The target is a phosphopantetheine-binding protein from Kribbella flavida, or possibly one domain of it. The binder, a nanobody, sits against a mostly helical site near the target's C-terminus, bordered by loops.

Target sequence: MEHLQQTWPDAFEETVRSLLPAYPAQQPLPPDASFRSVGLDSLGIMTLVMRLQQRFAVRFPPAVVAIANFETPAAAWRTVSAALDDNS

Starting nanobody: QVQLVETGGGLVQTGGSLRLSCKASGRTFNFYAMGWFRQAPGKERDFVAKIGGLEGKTTYADSVKGRFTISRDNASNMVYLLMNNLKPEDTAVYYCAARDVARARRLGEDDYDYWGQGTQVTVSS

Predicted starting complex, target first:
């Protein structure tokens, strides 16, 4: 029954939740659900991109800044992870 | 759940060229870091080259720098290793490998998660 409750670090979770103030704090972020289904529009997704760059000290190239790469929490975390891995 | 298949190995004379291909399949290939490794008989597996998942930053072992080129085509899920000016010392089984960067960052690991079966490269004098 007990399993991993996070697929990403707290820093990522906090950043995403900062743009979802109405999303219940006790409810997990679904890794594969569209951000639009939890209340984040296209402008909100672009704000998320900017905050992730700031929080993780990474820069996404313009070709990487695409809806599909940030459409879900899992996709966004993978994109951040790739940026971090490239710098290491 | 990524499967990797290498092709393009074979027998080639010293000074020759080969291009290895690695076809990746799976639902989560985008932004994987990819690498080529090789293992000669009786030796440990050695790093050859790697290419990053985001911007394609490349890194090479000193022994192949200037002779080998790693590249990727994310649209076709292909990774390539172009090997020029081959030497007998390059004789080995070459393996393609993939690193799930999201999993590795979460777990703090540097290991590659998926490996192909390998393709033999033999460089004759």
């Amino acid at each position: 029954m007990e399993h991993l409750q996070q697929t990403w670090p707290d820093a990522f979770e906090e950043t995403v939740r900062s743009l979802l103030p109405a999303y219940p704090a006790q409810q997990p972020l679904p890794p594969d659900a569209s951000f639009r289904s939890v209340g984040l529009d296209s402008l909100g997704i672009m704000t998320l991109v900017m905050r992730l760059q700031q929080r993780f000290a990474v820069r996404f190239p313009p070709a990487v800044v695409a809806i599909a790469n940030f459409e879900t929490p899992a996709a966004a975390w993978r994109t951040v992870s790739a940026a971090l891995d490239d710098n290491s | 759940q990524v499967q990797l298949v290498e092709t393009g190995g074979g027998l080639v004379q010293t000074g020759g060229s080969l291009r290895l291909s690695c076809k990746a399949s799976g639902r989560t290939f985008n932004f994987y870091a990819m690498g080529w490794f090789r293992q000669a008989p009786g030796k440990e597996r050695d790093f050859v080259a790697k290419i990053g998942g985001l911007e394609g930053k490349t890194t090479y072992a000193d022994s192949v720098k200037g002779r080998f080129t790693i590249s990727r085509d994310n649209a076709s899920n292909m990774v390539y290793l172009l090997m020029n000016n081959l030497k007998p010392e390059d004789t080995a089984v070459y393996y393609c490998a993939a690193r799930d960067v999201a999993r590795a960052r979460r777990l703090g690991e540097d290991d590659y998660d998926y490996w192909g079966q390998g393709t033999q490269v033999t460089v004759s004098s």

Numbering runs sequentially along each chain, not by an antibody scheme. All structures and outcomes are a model's estimates, not measurements. Each mutant changes the nanobody and is compared with the baseline, the best design so far.

## Mutant 1

What does R99H in CDR3 do?

Prediction: The mutant binds more weakly in the model. Arg99 forms a salt bridge with target Asp85, while the shorter, mostly neutral histidine makes no steady contact. Binder Lys50 picks up a bridge to Asp85, apparently without compensating.

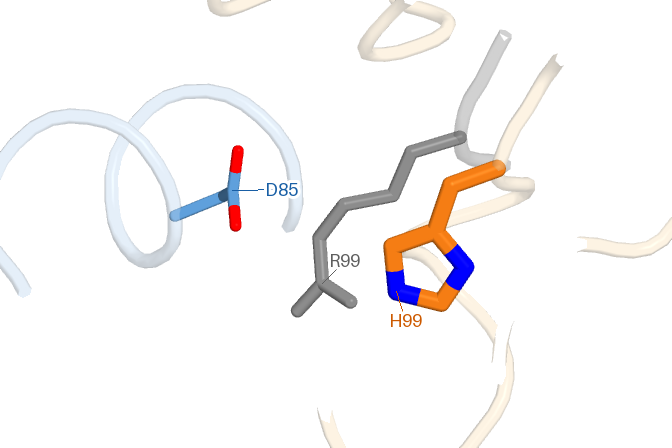
R99H beside Asp85, with the old side chain gray, the new one orange and target residues blue, as in all close-ups. Throughout, dashed lines are the polar contacts of just the one model drawn; the text follows the consensus of the predictions, so the two can differ.

## Mutant 2

How does F31I in CDR1 fare?

Prediction: It is far inferior by the score. Phe31 rests against target Asn69, Arg78 and Ala82, but isoleucine leaves the complex without a reliable pose. Branching next to the backbone may fit poorly here.

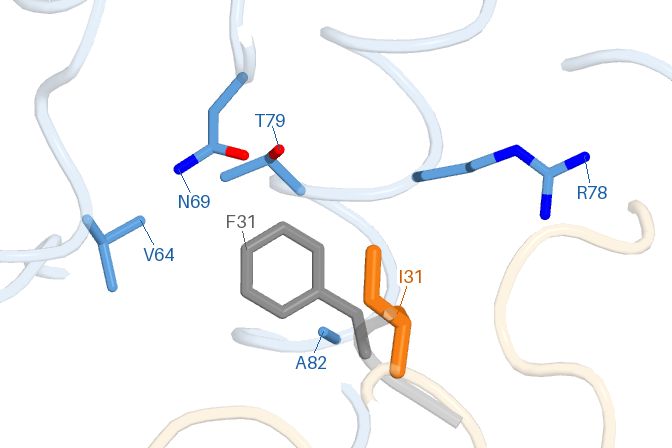
F31I with target Asn69, Arg78 and Ala82.

## Mutant 3

What follows from G56K in CDR2?

Prediction: A much weaker binder is expected. Gly56 only grazes target Asp86, and the mutant cannot be placed confidently. Contacts do not explain this, though the loop may need glycine's flexibility.

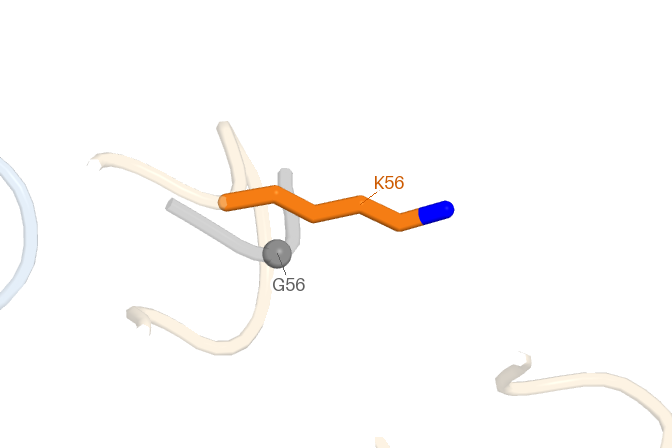
G56K, with no target residue close enough to draw.

## Mutant 4

How does G52Y in CDR2 compare?

Prediction: It is inferior by the score. Gly52 hardly meets target Asp86, whereas tyrosine packs against Asp85. Binder Tyr32 and Lys57 gain contacts, but Gly53 loses its backbone hydrogen bond to Asp86, Leu54 leaves target Pro61, and Arg99 loses its salt bridge. The ring probably displaces its neighbors.

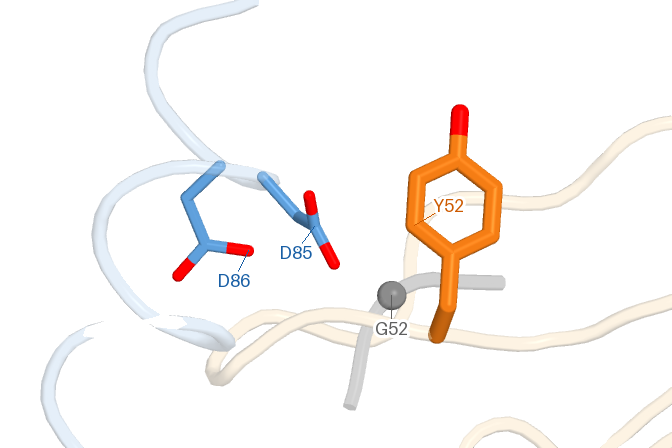
G52Y with target Asp85 and Asp86.

## Mutant 5

What is the effect of E55W in CDR2?

Prediction: Weaker binding is expected. Glu55 lies against target Pro61 and makes a backbone hydrogen bond to Asp86. Tryptophan keeps both, adds packing on Arg59, Phe60 and Asp86, and hydrogen-bonds to the Arg59 backbone. These richer contacts leave the decline unexplained.

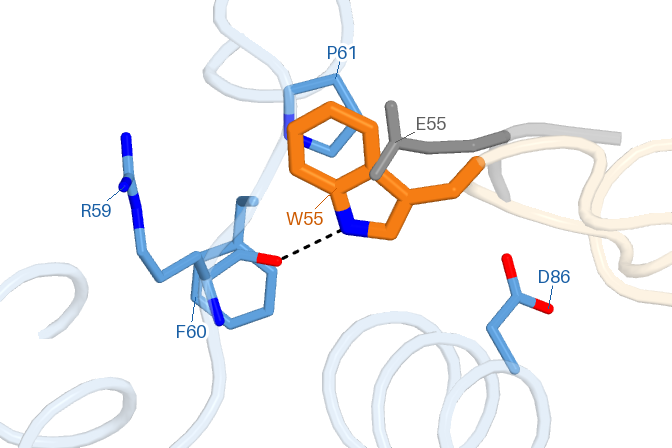
E55W with target Arg59, Phe60, Pro61 and Asp86.

## Mutant 6

What happens with R106D in CDR3?

Prediction: The mutant is expected to be a weaker binder. Arg106 leans on target Thr7, while aspartate finds no lasting partner, and binder Arg105 loses its contact with target Leu84. A short, charged side chain seems unable to replace arginine's packing.

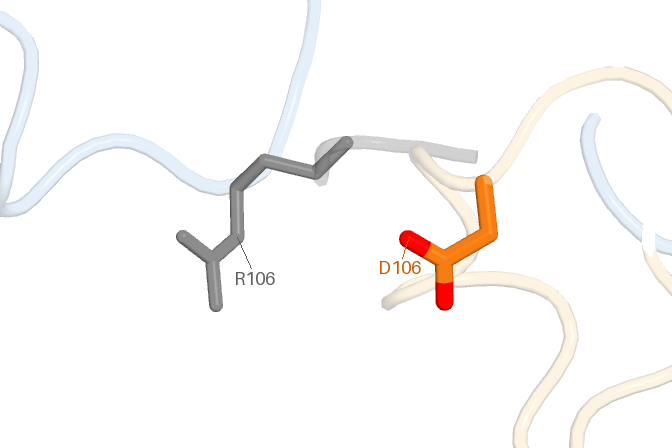
R106D, with the old binder laid onto the new pose and no target residue near enough to draw.

## Mutant 7

How does R106L fare at the same position?

Prediction: It is predicted to bind more tightly and becomes the baseline. Where arginine touches only target Thr7, leucine packs against Gln6, Thr7, Trp8 and Pro9. The ring-bearing stretch probably suits a hydrophobic partner. Binder Arg99 and Arg105 also gain packing on target Asp85, and Arg105 forms a salt bridge with it.

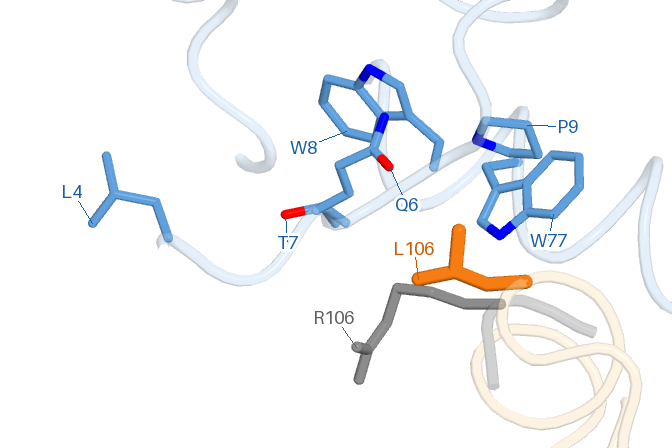
R106L with target Gln6, Thr7, Trp8 and Pro9.

## Mutant 8

What does G53H in CDR2 do?

Prediction: The score rates it inferior. Histidine keeps glycine's backbone hydrogen bond to target Asp86 and adds packing on Ala82. However, binder Phe31 loses Asn69 and Ala82, and Arg99 stops packing on Asp85, suggesting that the ring crowds the interface.

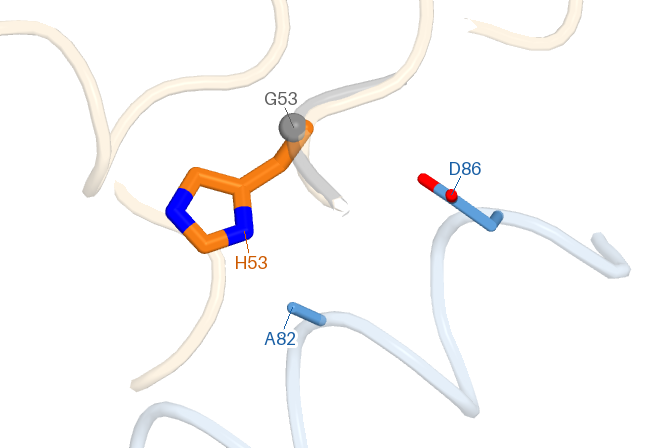
G53H with target Ala82 and Asp86.

## Mutant 9

What follows from R105Q in CDR3?

Prediction: A stronger binder is expected, and the change joins R106L in the baseline. Glutamine retains arginine's packing on target Trp77, Ser81 and Leu84, but meets Asp85 through a hydrogen bond instead of packing and a salt bridge. Since binder Arg99 already pairs with Asp85, another positive charge may be unnecessary.

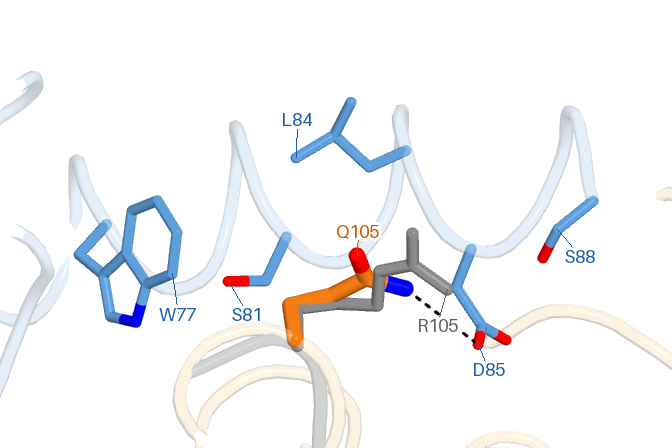
R105Q with target Trp77, Ser81, Leu84 and Asp85.

## Mutant 10

How does V101I in CDR3 compare?

Prediction: It is predicted to bind more weakly. Val101 sits against target Ser81, Ala82 and Asp85, and isoleucine loses Ala82. Binder Arg99 also loses its packing on Asp85, and Gln105 its hydrogen bond. The extra carbon seems too much for this spot.

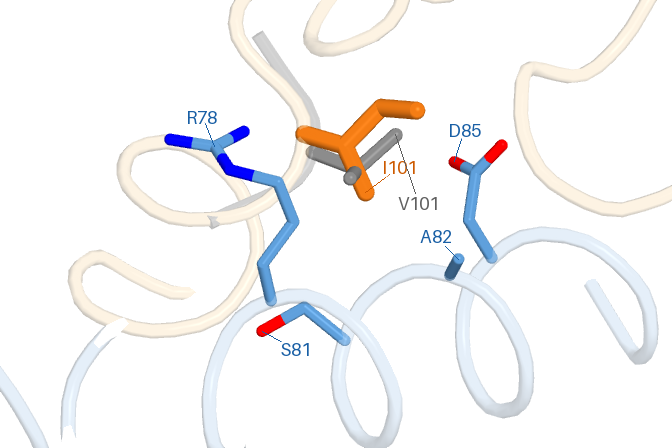
V101I with target Ser81, Ala82 and Asp85.

## Mutant 11

And what about V101N?

Prediction: This mutant is far inferior by the score. Valine's packing on the target helix gives way to an uncertain pose. Asparagine is similar in size but polar, so the position probably needs nonpolar character as well as compactness.

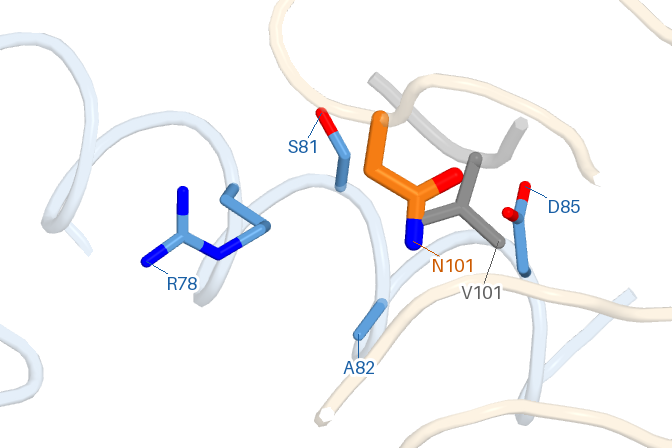
V101N with target Ser81, Ala82 and Asp85.

## Mutant 12

What happens with L54A in CDR2?

Prediction: Modelled binding is much weaker. Leu54 covers target Val64, Ala82 and Ala83, while alanine reaches only Ala82. The change likely leaves this hydrophobic patch underfilled.

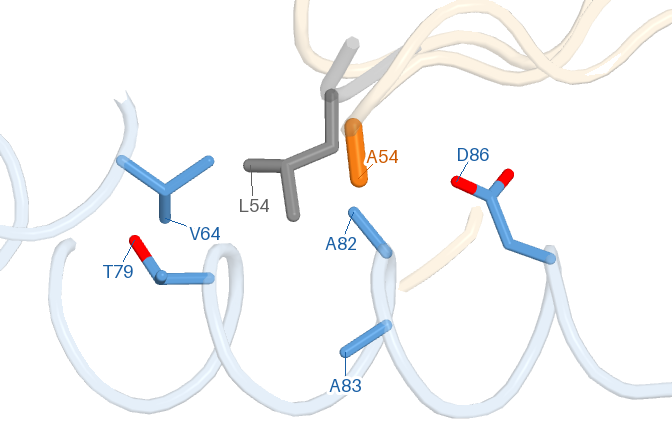
L54A with target Val64, Ala82 and Ala83.

## Mutant 13

What does L54Y do there?

Prediction: It is expected to be a weaker binder. Tyrosine keeps leucine's contacts, extends to target Phe60, Pro61 and Asp86, and hydrogen-bonds to the Arg59 backbone. The contacts offer no clear reason, although the ring may be too bulky.

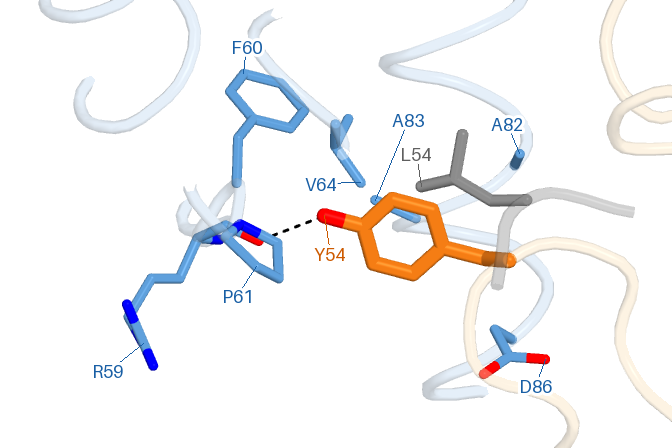
L54Y with target Arg59, Phe60, Pro61, Val64 and Asp86.

## Mutant 14

What is the effect of K50S in CDR2?

Prediction: Far weaker binding is predicted. Lys50 hydrogen-bonds to the backbone of Ser88, the target's last residue, and serine yields no dependable pose. Lysine's reach and charge may both matter near this acidic end of the target.

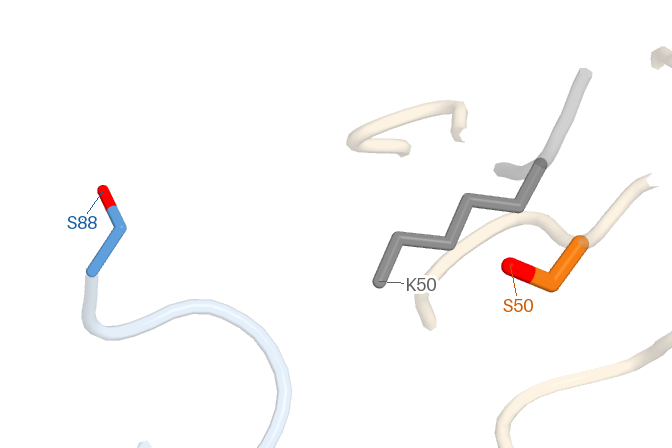
K50S with target Ser88.

## Mutant 15

How does L54V in CDR2 fare?

Prediction: By the score, it is inferior. Valine keeps target Ala82 and Ala83 and gains Pro61 and Asp86 contacts, including a backbone hydrogen bond, but misses Val64. Binder Phe31 gains target Thr79, while Arg99's packing and Gln105's hydrogen bond to Asp85 disappear. Leucine's length and shape appear to fit best.

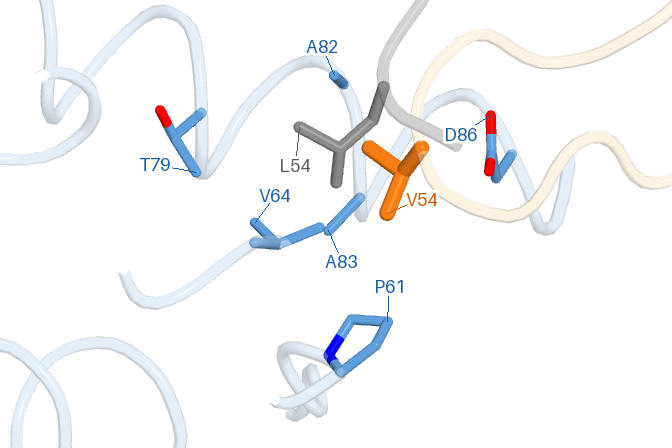
L54V with target Pro61, Val64, Ala82, Ala83 and Asp86.

## Mutant 16

What does G53H do now that the baseline carries R105Q/R106L?

Prediction: It is expected to be a much weaker binder. Here Gly53 only brushes target Asp86, and histidine leaves the pose uncertain. Both attempts suggest little room for a ring.

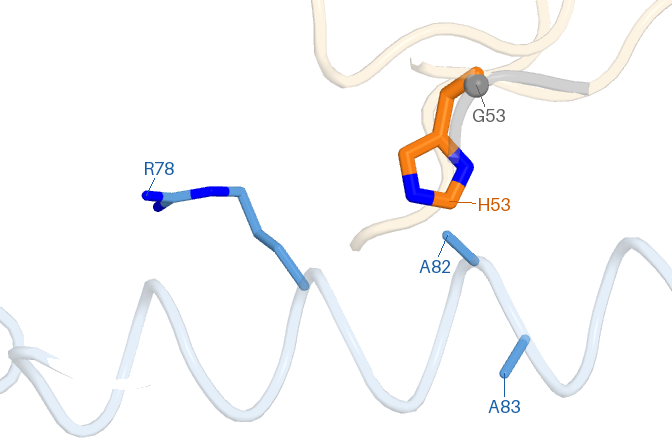
G53H laid onto the earlier design's pose, with target Arg78, Ala82 and Ala83.

## Mutant 17

What follows from F31L in CDR1?

Prediction: The mutant is superior by the score and becomes the baseline. Phe31 by now touches only target Arg78, whereas leucine packs on Arg78, Thr79 and Ala82. Binder Lys50 also gains a salt bridge to target Asp85. Leucine branches farther from the backbone than isoleucine and may settle against the helix better than either isoleucine or a flat ring.

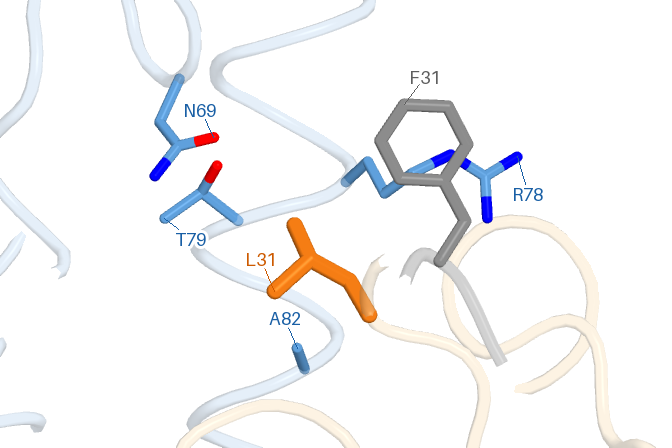
F31L with target Arg78, Thr79 and Ala82, the old binder laid onto the new pose.

## Mutant 18

How does R99K in CDR3 compare?

Prediction: Tighter binding is predicted, and the change is kept. Lysine preserves the salt bridge to target Asp85, which histidine loses, but gives up arginine's packing there. Gln105 loses its hydrogen bond, and binder Glu55 and Asp110 come near the like charges of target Asp86 and Asp85, respectively. The contacts do not explain the gain.

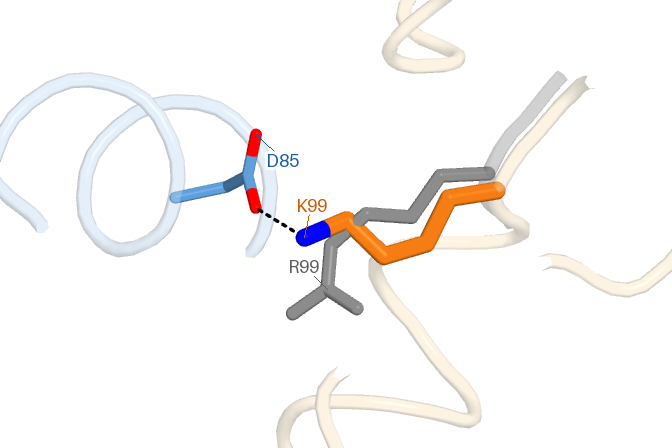
R99K with target Asp85.

## What the target wants

The best design carries F31L/R99K/R105Q/R106L. It is far superior to the start by the score, and its interface is modelled with confidence.

Final nanobody: QVQLVETGGGLVQTGGSLRLSCKASGRTFNLYAMGWFRQAPGKERDFVAKIGGLEGKTTYADSVKGRFTISRDNASNMVYLLMNNLKPEDTAVYYCAAKDVARAQLLGEDDYDYWGQGTQVTVSS

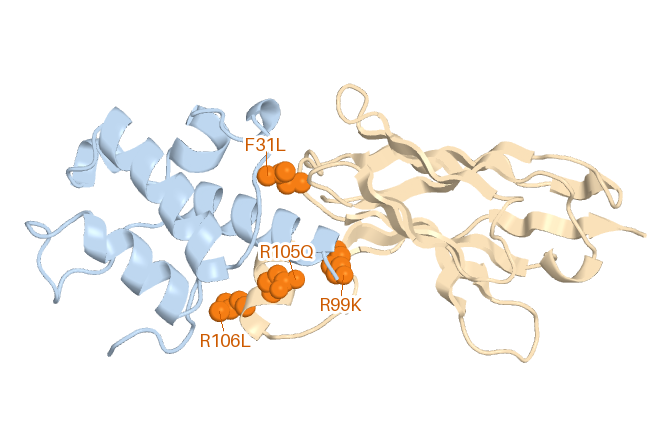
The final complex, with the target pale blue, the binder pale orange and the changed side chains as orange spheres.

The predictions favor well-fitted aliphatic side chains on the binder: Leu31 against target Arg78 and Ala82, Leu54 on Val64, Ala82 and Ala83, Val101 against Ser81, Ala82 and Asp85, and Leu106 along Gln6 to Pro9.

They also favor long, positive side chains at binder positions 50 and 99, where lysines pair with target Asp85, and neutral glutamine at 105 against Trp77, Ser81 and Leu84. Binder Asp100 bridges to target Arg78, and Ala102 makes a backbone hydrogen bond to Trp77, though neither is varied here.

The predictions argue for keeping binder glycines 52, 53 and 56. They disfavor large rings at 54 and 55, shorter side chains at 50 and 54, isoleucine at 31 or 101, asparagine at 101, histidine at 99 and aspartate at 106. Extra contacts alone do not ensure tighter predicted binding.